Side-chain changes in a minibinder designed against bacterial dihydrofolate reductase

The target was a bacterial dihydrofolate reductase with the sequence: MNITLIAAASENSVIGRKGAIPWKLPEDFRHFHVVTTGKPIIMGRKTHESIGRVLPGRRNIVVTRQDMEIDGCEVVHSIEEAIALLERDGVEEACVIGGGEIYAQALPFATHIDLTRVHMDVPNGDAFFPAFSGTEWREVSRQRHEADEEHAVPFTFLLYEKK

The starting minibinder had the sequence: MKEEKIKELYEKVKKFYSENGEKFDFFSLEDFKEFSYSEFVDFAMMYFGFQYKEVAKKFYKMVDKIFSQ

Predicted starting complex, target first:
Amino acid sequence: MNITLIAAASENSVIGRKGAIPWKLPEDFRHFHVVTTGKPIIMGRKTHESIGRVLPGRRNIVVTRQDMEIDGCEVVHSIEEAIALLERDGVEEACVIGGGEIYAQALPFATHIDLTRVHMDVPNGDAFFPAFSGTEWREVSRQRHEADEEHAVPFTFLLYEKK
Amino acid sequence: MKEEKIKELYEKVKKFYSENGEKFDFFSLEDFKEFSYSEFVDFAMMYFGFQYKEVAKKFYKMVDKIFSQ
Repeated sequence: MNITLIAAASENSVIGRKGAIPWKLPEDFRHFHVVTTGKPIIMGRKTHESIGRVLPGRRNIVVTRQDMEIDGCEVVHSIEEAIALLERDGVEEACVIGGGEIYAQALPFATHIDLTRVHMDVPNGDAFFPAFSGTEWREVSRQRHEADEEHAVPFTFLLYEKK
Repeated sequence: MKEEKIKELYEKVKKFYSENGEKFDFFSLEDFKEFSYSEFVDFAMMYFGFQYKEVAKKFYKMVDKIFSQ
């Protein structure tokens, strides 16, 4: 099964600050929608709570250590449990959508990183994308988008494959 | 009409950004008219759900009504 971490992060690896994303990038919105639609999505409990509902068209899998039920979601207690559940169902690809702790926990199992590098520095970030090694990860695709009328900053879609 | 409700939704988003001292110019009304149900939900998640949870809840409810018909 392919496991893709999908994220947008600043040059200094910020994915969030005070529960917010400090950029507005329509093309990254479209990219996220295209990549995740029709695939199971794996997220932490805090990420689910921030979203505030089930994301339609995708199996929503919430990772938490708590024994709880979340309407419309499948609740598991680890990334390993999420993987086992999906493999049992014959799933070929799943996306990990955050947050920072869940990205870090999923990284050892990930086969792909789909990273939007937002070419700005964000001071005082409170959620980060984990560091990953160029000795373990190969860049296989790169598509830079310049700033334009709808995008105040340039950004680059980067796809990495586990070596 | 679904289109009329989408236009109403778009105007509410513009008003929200204006009240926060910002211009909503990174999506057009034509973009909203082409959004699927799941695109509206993803939009609210990205632009409201992480920072403006109550706005996101209202937005989700409006979208649910538009697409439940």

All structures and outcomes described here were predicted by a model, not measured, and real binding may differ.

The first candidate carried leucine in place of the binder's Tyr47, which lay in the third helix against Lys24 of the target. It underperformed the starting sequence in silico. The leucine hardly reached Lys24, and a salt bridge between binder Asp31 and target Arg30 disappeared, although binder Phe27 gained contact with that arginine. The longer aromatic side chain was probably needed to cover the lysine's hydrocarbon stem. The starting sequence remained the working design.

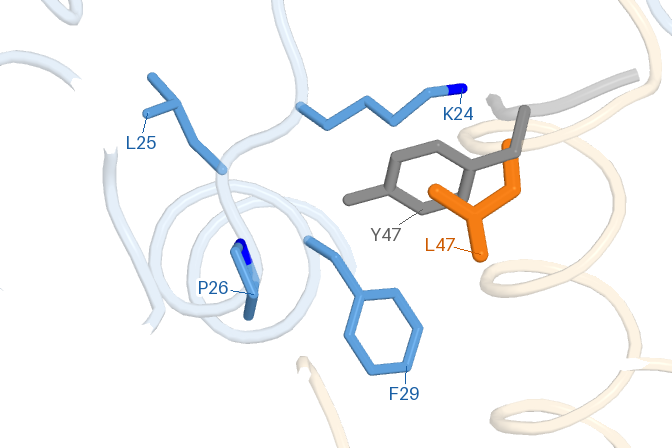
Leucine (orange) in place of binder Tyr47 (gray), with target Lys24, Leu25, Pro26 and Phe29 in blue. Only one of the repeated predictions is pictured each time, with dashes for its possible hydrogen bonds; the text counts only contacts that most of the models share.

Next, arginine was put in place of Lys53, a residue of the binder's fourth helix that rested on target Ser50. Predicted binding was essentially unchanged, and the swap was not kept. The arginine only grazed target Glu49 and Ser50, suggesting that either long, positive side chain would serve.

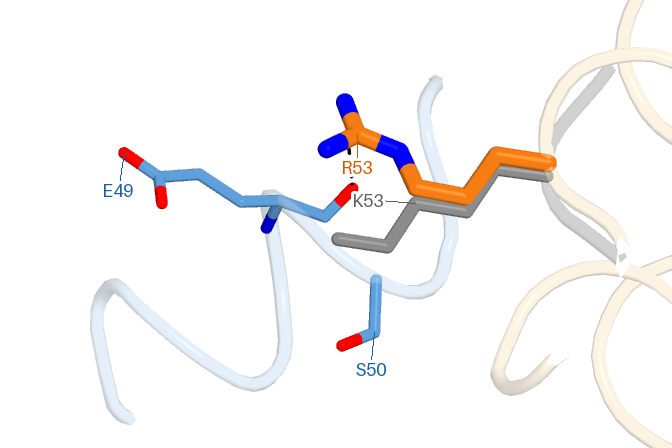
Arginine in place of binder Lys53, beside target Glu49 and Ser50.

Phe43, in the binder's third helix, leaned on the ring of target Phe29. With isoleucine in its place, the candidate came out far behind in the prediction. The model could not position this binder reliably, so no new contacts could be read. Isoleucine lacks a flat ring and branches close to the backbone, either of which may have spoiled the fit.

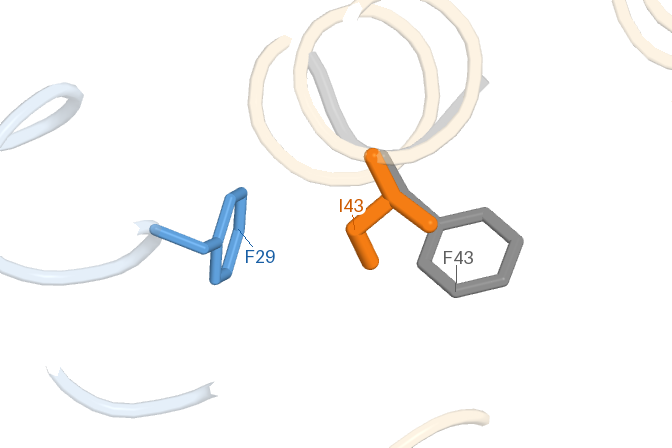
Isoleucine in place of binder Phe43, with target Phe29.

Arginine was then tried in place of Tyr37, which sat at the start of the same helix, hydrogen bonding to target Arg53 and lying against Pro56. The candidate was expected to be a weaker binder. Both interactions vanished, and the new positive charge stood near that of Arg53. Losing the tyrosine's contacts was a likely cause, perhaps compounded by repulsion.

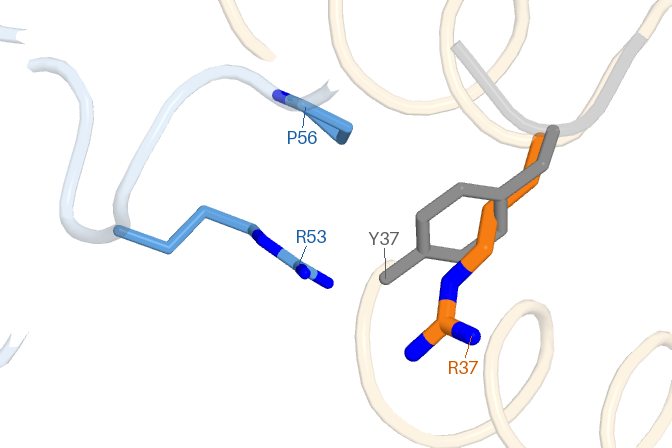
Arginine in place of binder Tyr37, near target Arg53 and Pro56.

Another candidate had tyrosine in place of Phe26, a binder loop residue that touched target Lys24 and Pro26. Predicted binding was improved, and this became the working design. Tyrosine kept both contacts, while binder Glu22 lost its salt bridge to target Lys24 and binder Ser38 parted from target Pro56. The added hydroxyl may have suited a partly exposed site, but the contacts did not explain the gain.

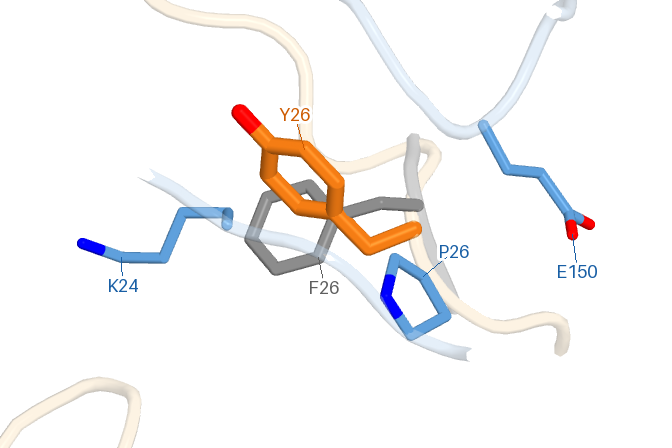
Tyrosine in place of binder Phe26, with target Lys24, Pro26 and Glu150.

On this new background, isoleucine was put in place of Glu39, which extended from the binder's third helix to target Phe29 and His33. The candidate underperformed by a wide margin in silico. Isoleucine touched the same two residues and binder Ser38 regained target Pro56, but binder Phe35 lost its hold on Phe29. A side chain branched so near the backbone may have disturbed the packing around that ring.

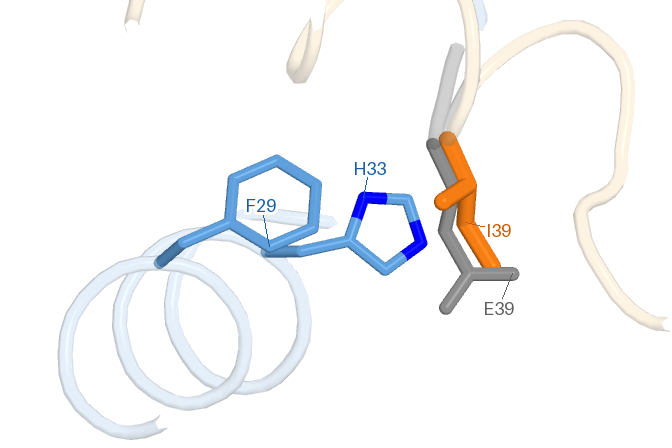
Isoleucine in place of binder Glu39, beside target Phe29 and His33.

The next swap placed methionine where binder Phe43 had met target Phe29. It came out behind the working design in the prediction. Methionine still reached Phe29, so simple hydrophobic contact was apparently not enough. Together with the earlier isoleucine at position 43, this pointed to a preference for one aromatic ring against another.

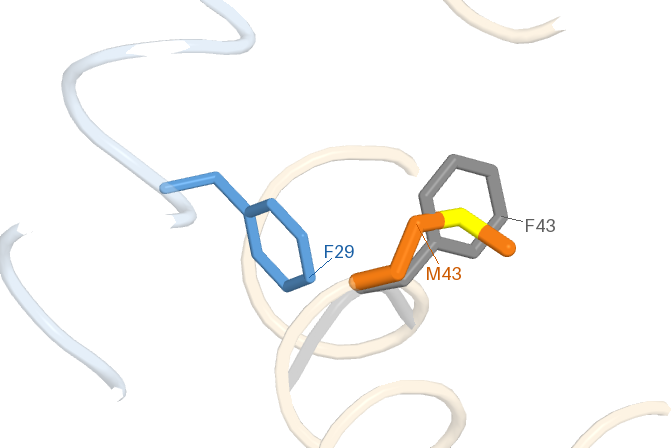
Methionine in place of binder Phe43, next to target Phe29.

Binder Phe50, near the end of the third helix, contacted target Ile21, Ser50 and Ile51 in the working design. A candidate with asparagine in its place came out about level in the prediction and was not carried forward. Asparagine gave up both isoleucines but lay against target Gly19 and Ser50, with a backbone hydrogen bond to the latter, and binder Ser38 again met target Pro56. These gains may have offset the lost hydrophobic packing.

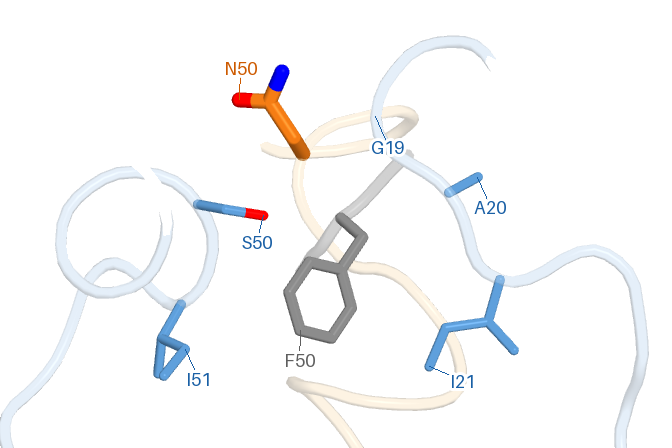
Asparagine in place of binder Phe50, among target Gly19, Ile21, Ser50 and Ile51.

Methionine was next tried in place of binder Glu39, the neighbour of target Phe29 and His33. This candidate outperformed the working design in silico and replaced it, so later candidates were built on both Tyr26 and Met39. Methionine kept the same two partners, and binder Ser38 returned to target Pro56. An unbranched, nonpolar chain probably suited the two rings better than a charged one, while adapting to the space as isoleucine could not.

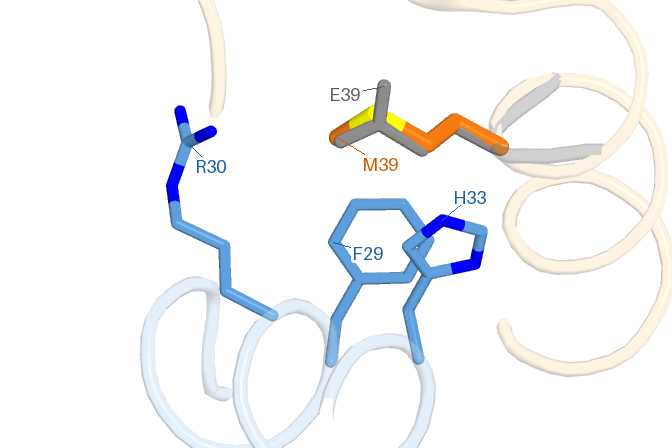
Methionine in place of binder Glu39, with target Phe29, Arg30 and His33.

The following candidate had glutamate in place of binder Tyr37, whose partners were target Arg53 and Pro56. Predicted binding was reduced. Despite its complementary charge, glutamate made only marginal contact with Arg53, and binder Phe50 shifted from target Ile21 and Ile51 to Gly19. Since both charges had now fared poorly here, the position seemed to depend on tyrosine's combination of ring and hydrogen bond.

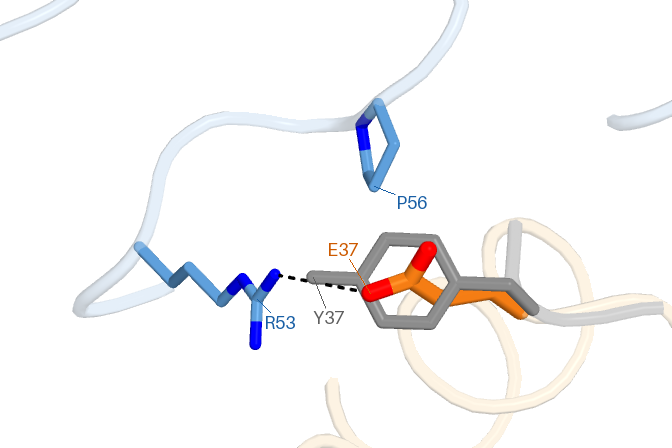
Glutamate in place of binder Tyr37, near target Arg53 and Pro56.

Leucine was then put in place of Phe40, a residue of the binder's third helix with no consistent target contact. The prediction showed no appreciable change, and the working design stood. Leucine likewise stayed clear of the target, which probably explained the tolerance, although binder Tyr17 lost contact with target Lys24 and binder Asp42 with target Phe32.

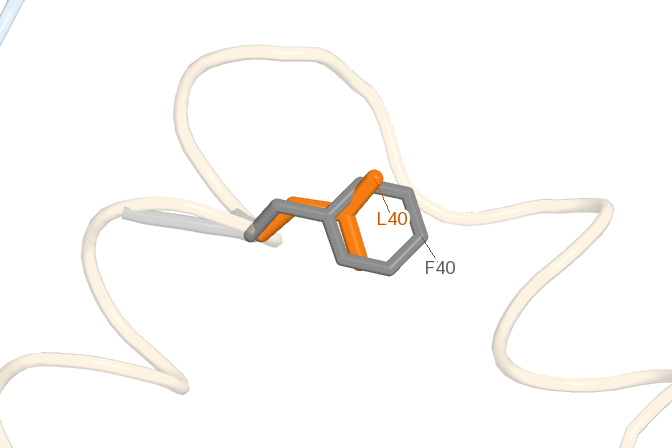
Leucine in place of binder Phe40, with no target residue near enough to be drawn.

Gln51, at the end of the binder's third helix, rested against target Ala20. Glycine in its place gave a candidate that underperformed in silico. A hydrogen bond formed between the glycine's backbone and that of target Gly19, but the Ala20 contact was gone, and binder Phe50 no longer touched target Ile51. The lost packing and glycine's tendency to loosen helices plausibly outweighed that bond.

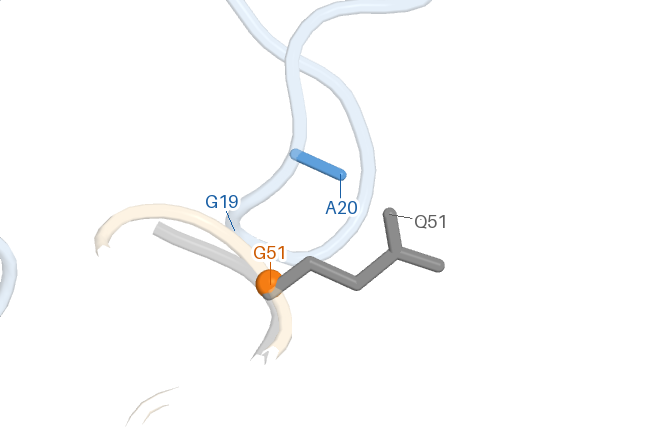
Glycine in place of binder Gln51, beside target Gly19 and Ala20.

A further swap put isoleucine in place of Phe27, a binder loop residue that spanned target Pro26 and Phe29. The result was expected to be a much weaker binder. Isoleucine retained Pro26 but not Phe29, suggesting that the length and flat face of phenylalanine were needed to engage both.

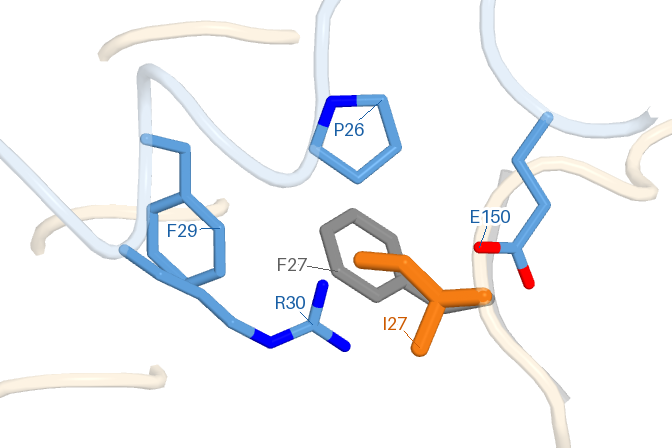
Isoleucine in place of binder Phe27, with target Pro26, Phe29 and Arg30.

Leucine was also examined in place of binder Gln51, the residue lying on target Ala20. It came out behind in the prediction. Leucine touched Ala20 as well, so the contacts offered no explanation. Taken with the glycine result, this hinted that a polar side chain of some length was preferred at this helix end.

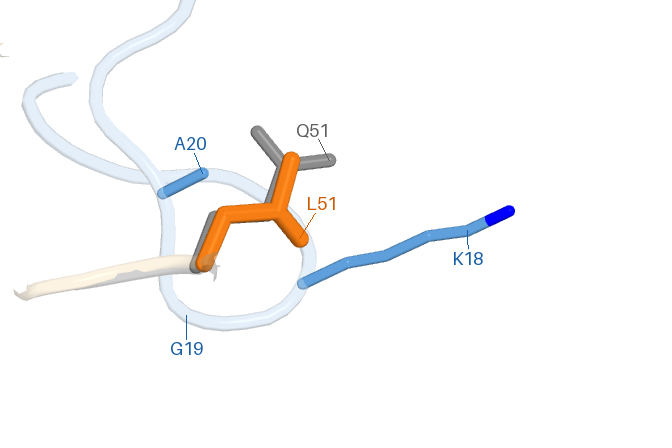
Leucine in place of binder Gln51, near target Lys18, Gly19 and Ala20.

Binder Ser36, in the loop just before the third helix, only brushed target His33. With leucine in its place, predicted binding was sharply reduced. No dependable arrangement of the complex emerged, leaving the cause uncertain. Serine at such a position often caps a helix by hydrogen bonding to its first turn, and losing that cap could have unsettled the binder's main contact helix.

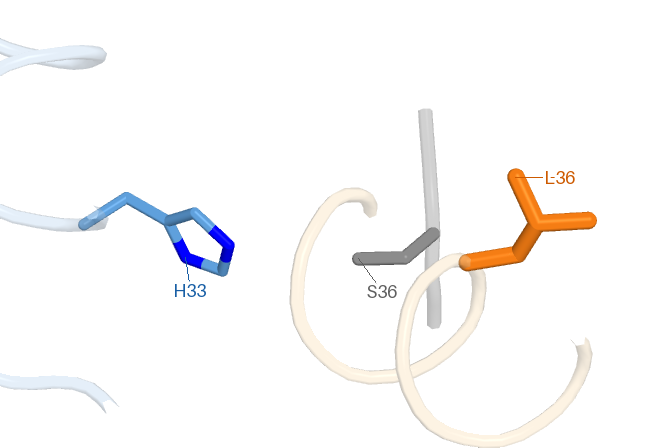
Leucine in place of binder Ser36, with target His33.

Proline was then tried in place of binder Phe50, which lay against target Ile21, Ser50 and Ile51. This candidate underperformed the working design in silico. Proline touched only target Gly19, and binder Gln51 lost target Ala20. Because asparagine had been tolerated, removal of the ring was unlikely to be the whole cause. Proline probably distorted the helix end while supplying no compensating hydrogen bond.

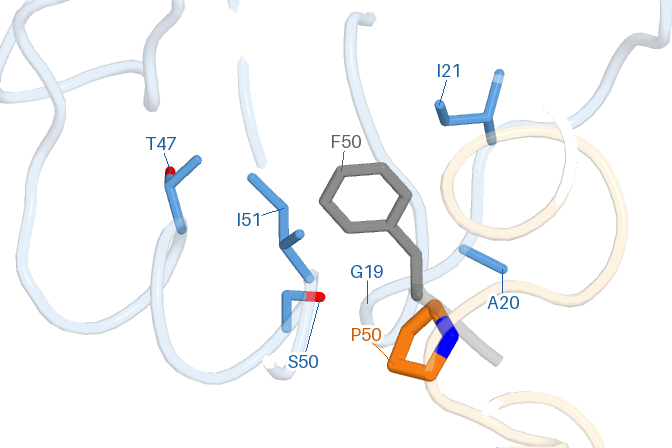
Proline in place of binder Phe50, among target Gly19, Ala20, Ile21, Ser50 and Ile51.

Another candidate carried glutamine in place of binder Met39, which sat against target Phe29 and His33. It was expected to bind more weakly. Glutamine preserved both contacts, and binder Phe27 gained one with target Arg30. As the two side chains are similar in length, methionine's advantage probably lay in its nonpolar character.

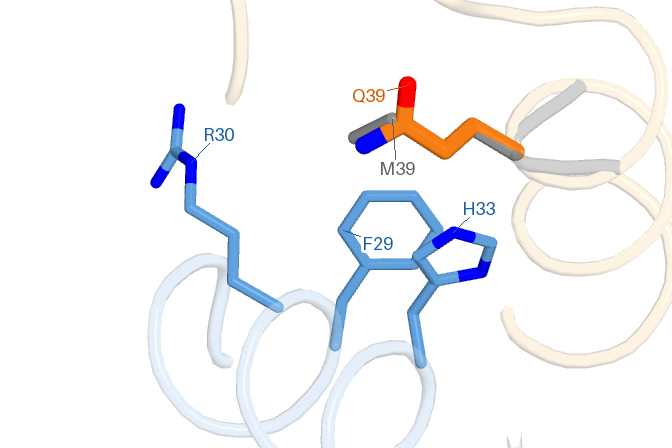
Glutamine in place of binder Met39, with target Phe29, Arg30 and His33.

Arginine was put in place of binder Tyr26, whose ring covered target Lys24 and Pro26. The candidate fell far behind in the prediction. Arginine kept Pro26 and reached target Glu150, but left Lys24. An aromatic ring, whether phenylalanine or tyrosine, could presumably lie along that lysine more comfortably than another positive side chain.

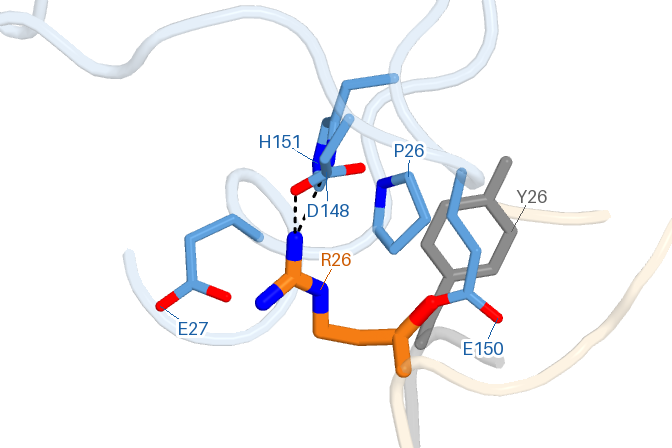
Arginine in place of binder Tyr26, with the old binder laid onto the new pose, near target Pro26, Glu27 and Glu150.

The best design overall carried tyrosine in place of Phe26 and methionine in place of Glu39. It far outperformed the starting design in silico, and its interface was modelled with confidence. Its sequence was: MKEEKIKELYEKVKKFYSENGEKFDYFSLEDFKEFSYSMFVDFAMMYFGFQYKEVAKKFYKMVDKIFSQ

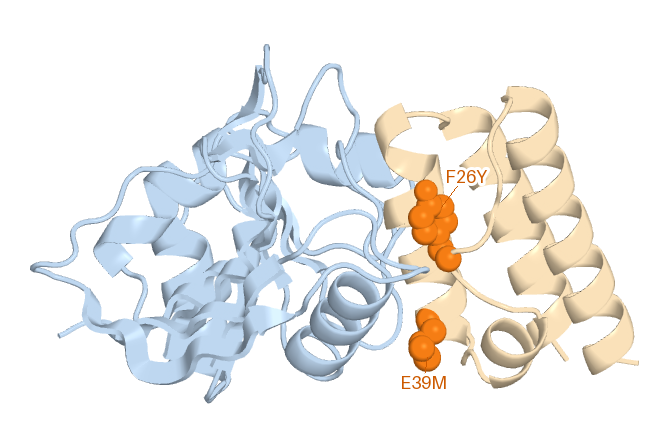
The whole final complex, with the target in pale blue, the binder in pale orange and the changed side chains, Tyr26 and Met39, as orange spheres.

Taken together, the predictions favored a binder that surrounded target Phe29 with nonpolar side chains: aromatic rings at binder positions 27 and 43 and a flexible methionine at 39. They also favored tyrosines at binder positions 26 and 47 against target Lys24, and at 37 against target Arg53 and Pro56. Serine was preferred at binder position 36 and glutamine at 51, whereas positions 40, 50 and 53 each tolerated an alternative.

Other binder residues contributed to the modelled interface but were never varied, so their importance remained untested. Phe35 and Met46 joined the cluster around target Phe29, and Met45 lay against target Phe32, Ile51 and Leu55. Binder Asp31, Asp42 and Asp64 formed salt bridges with target Arg30, Arg58 and Arg53, respectively, and binder Tyr60 hydrogen bonded to the backbone of target Ile51.

Within the binder, the predictions argued against aliphatic replacements for the rings at 27, 43 and 47, against arginine at 26, and against either charge at 37. They likewise disfavored a branched or polar side chain at 39, and swaps likely to disturb the ends of the third helix, such as leucine at 36, proline at 50 or glycine at 51.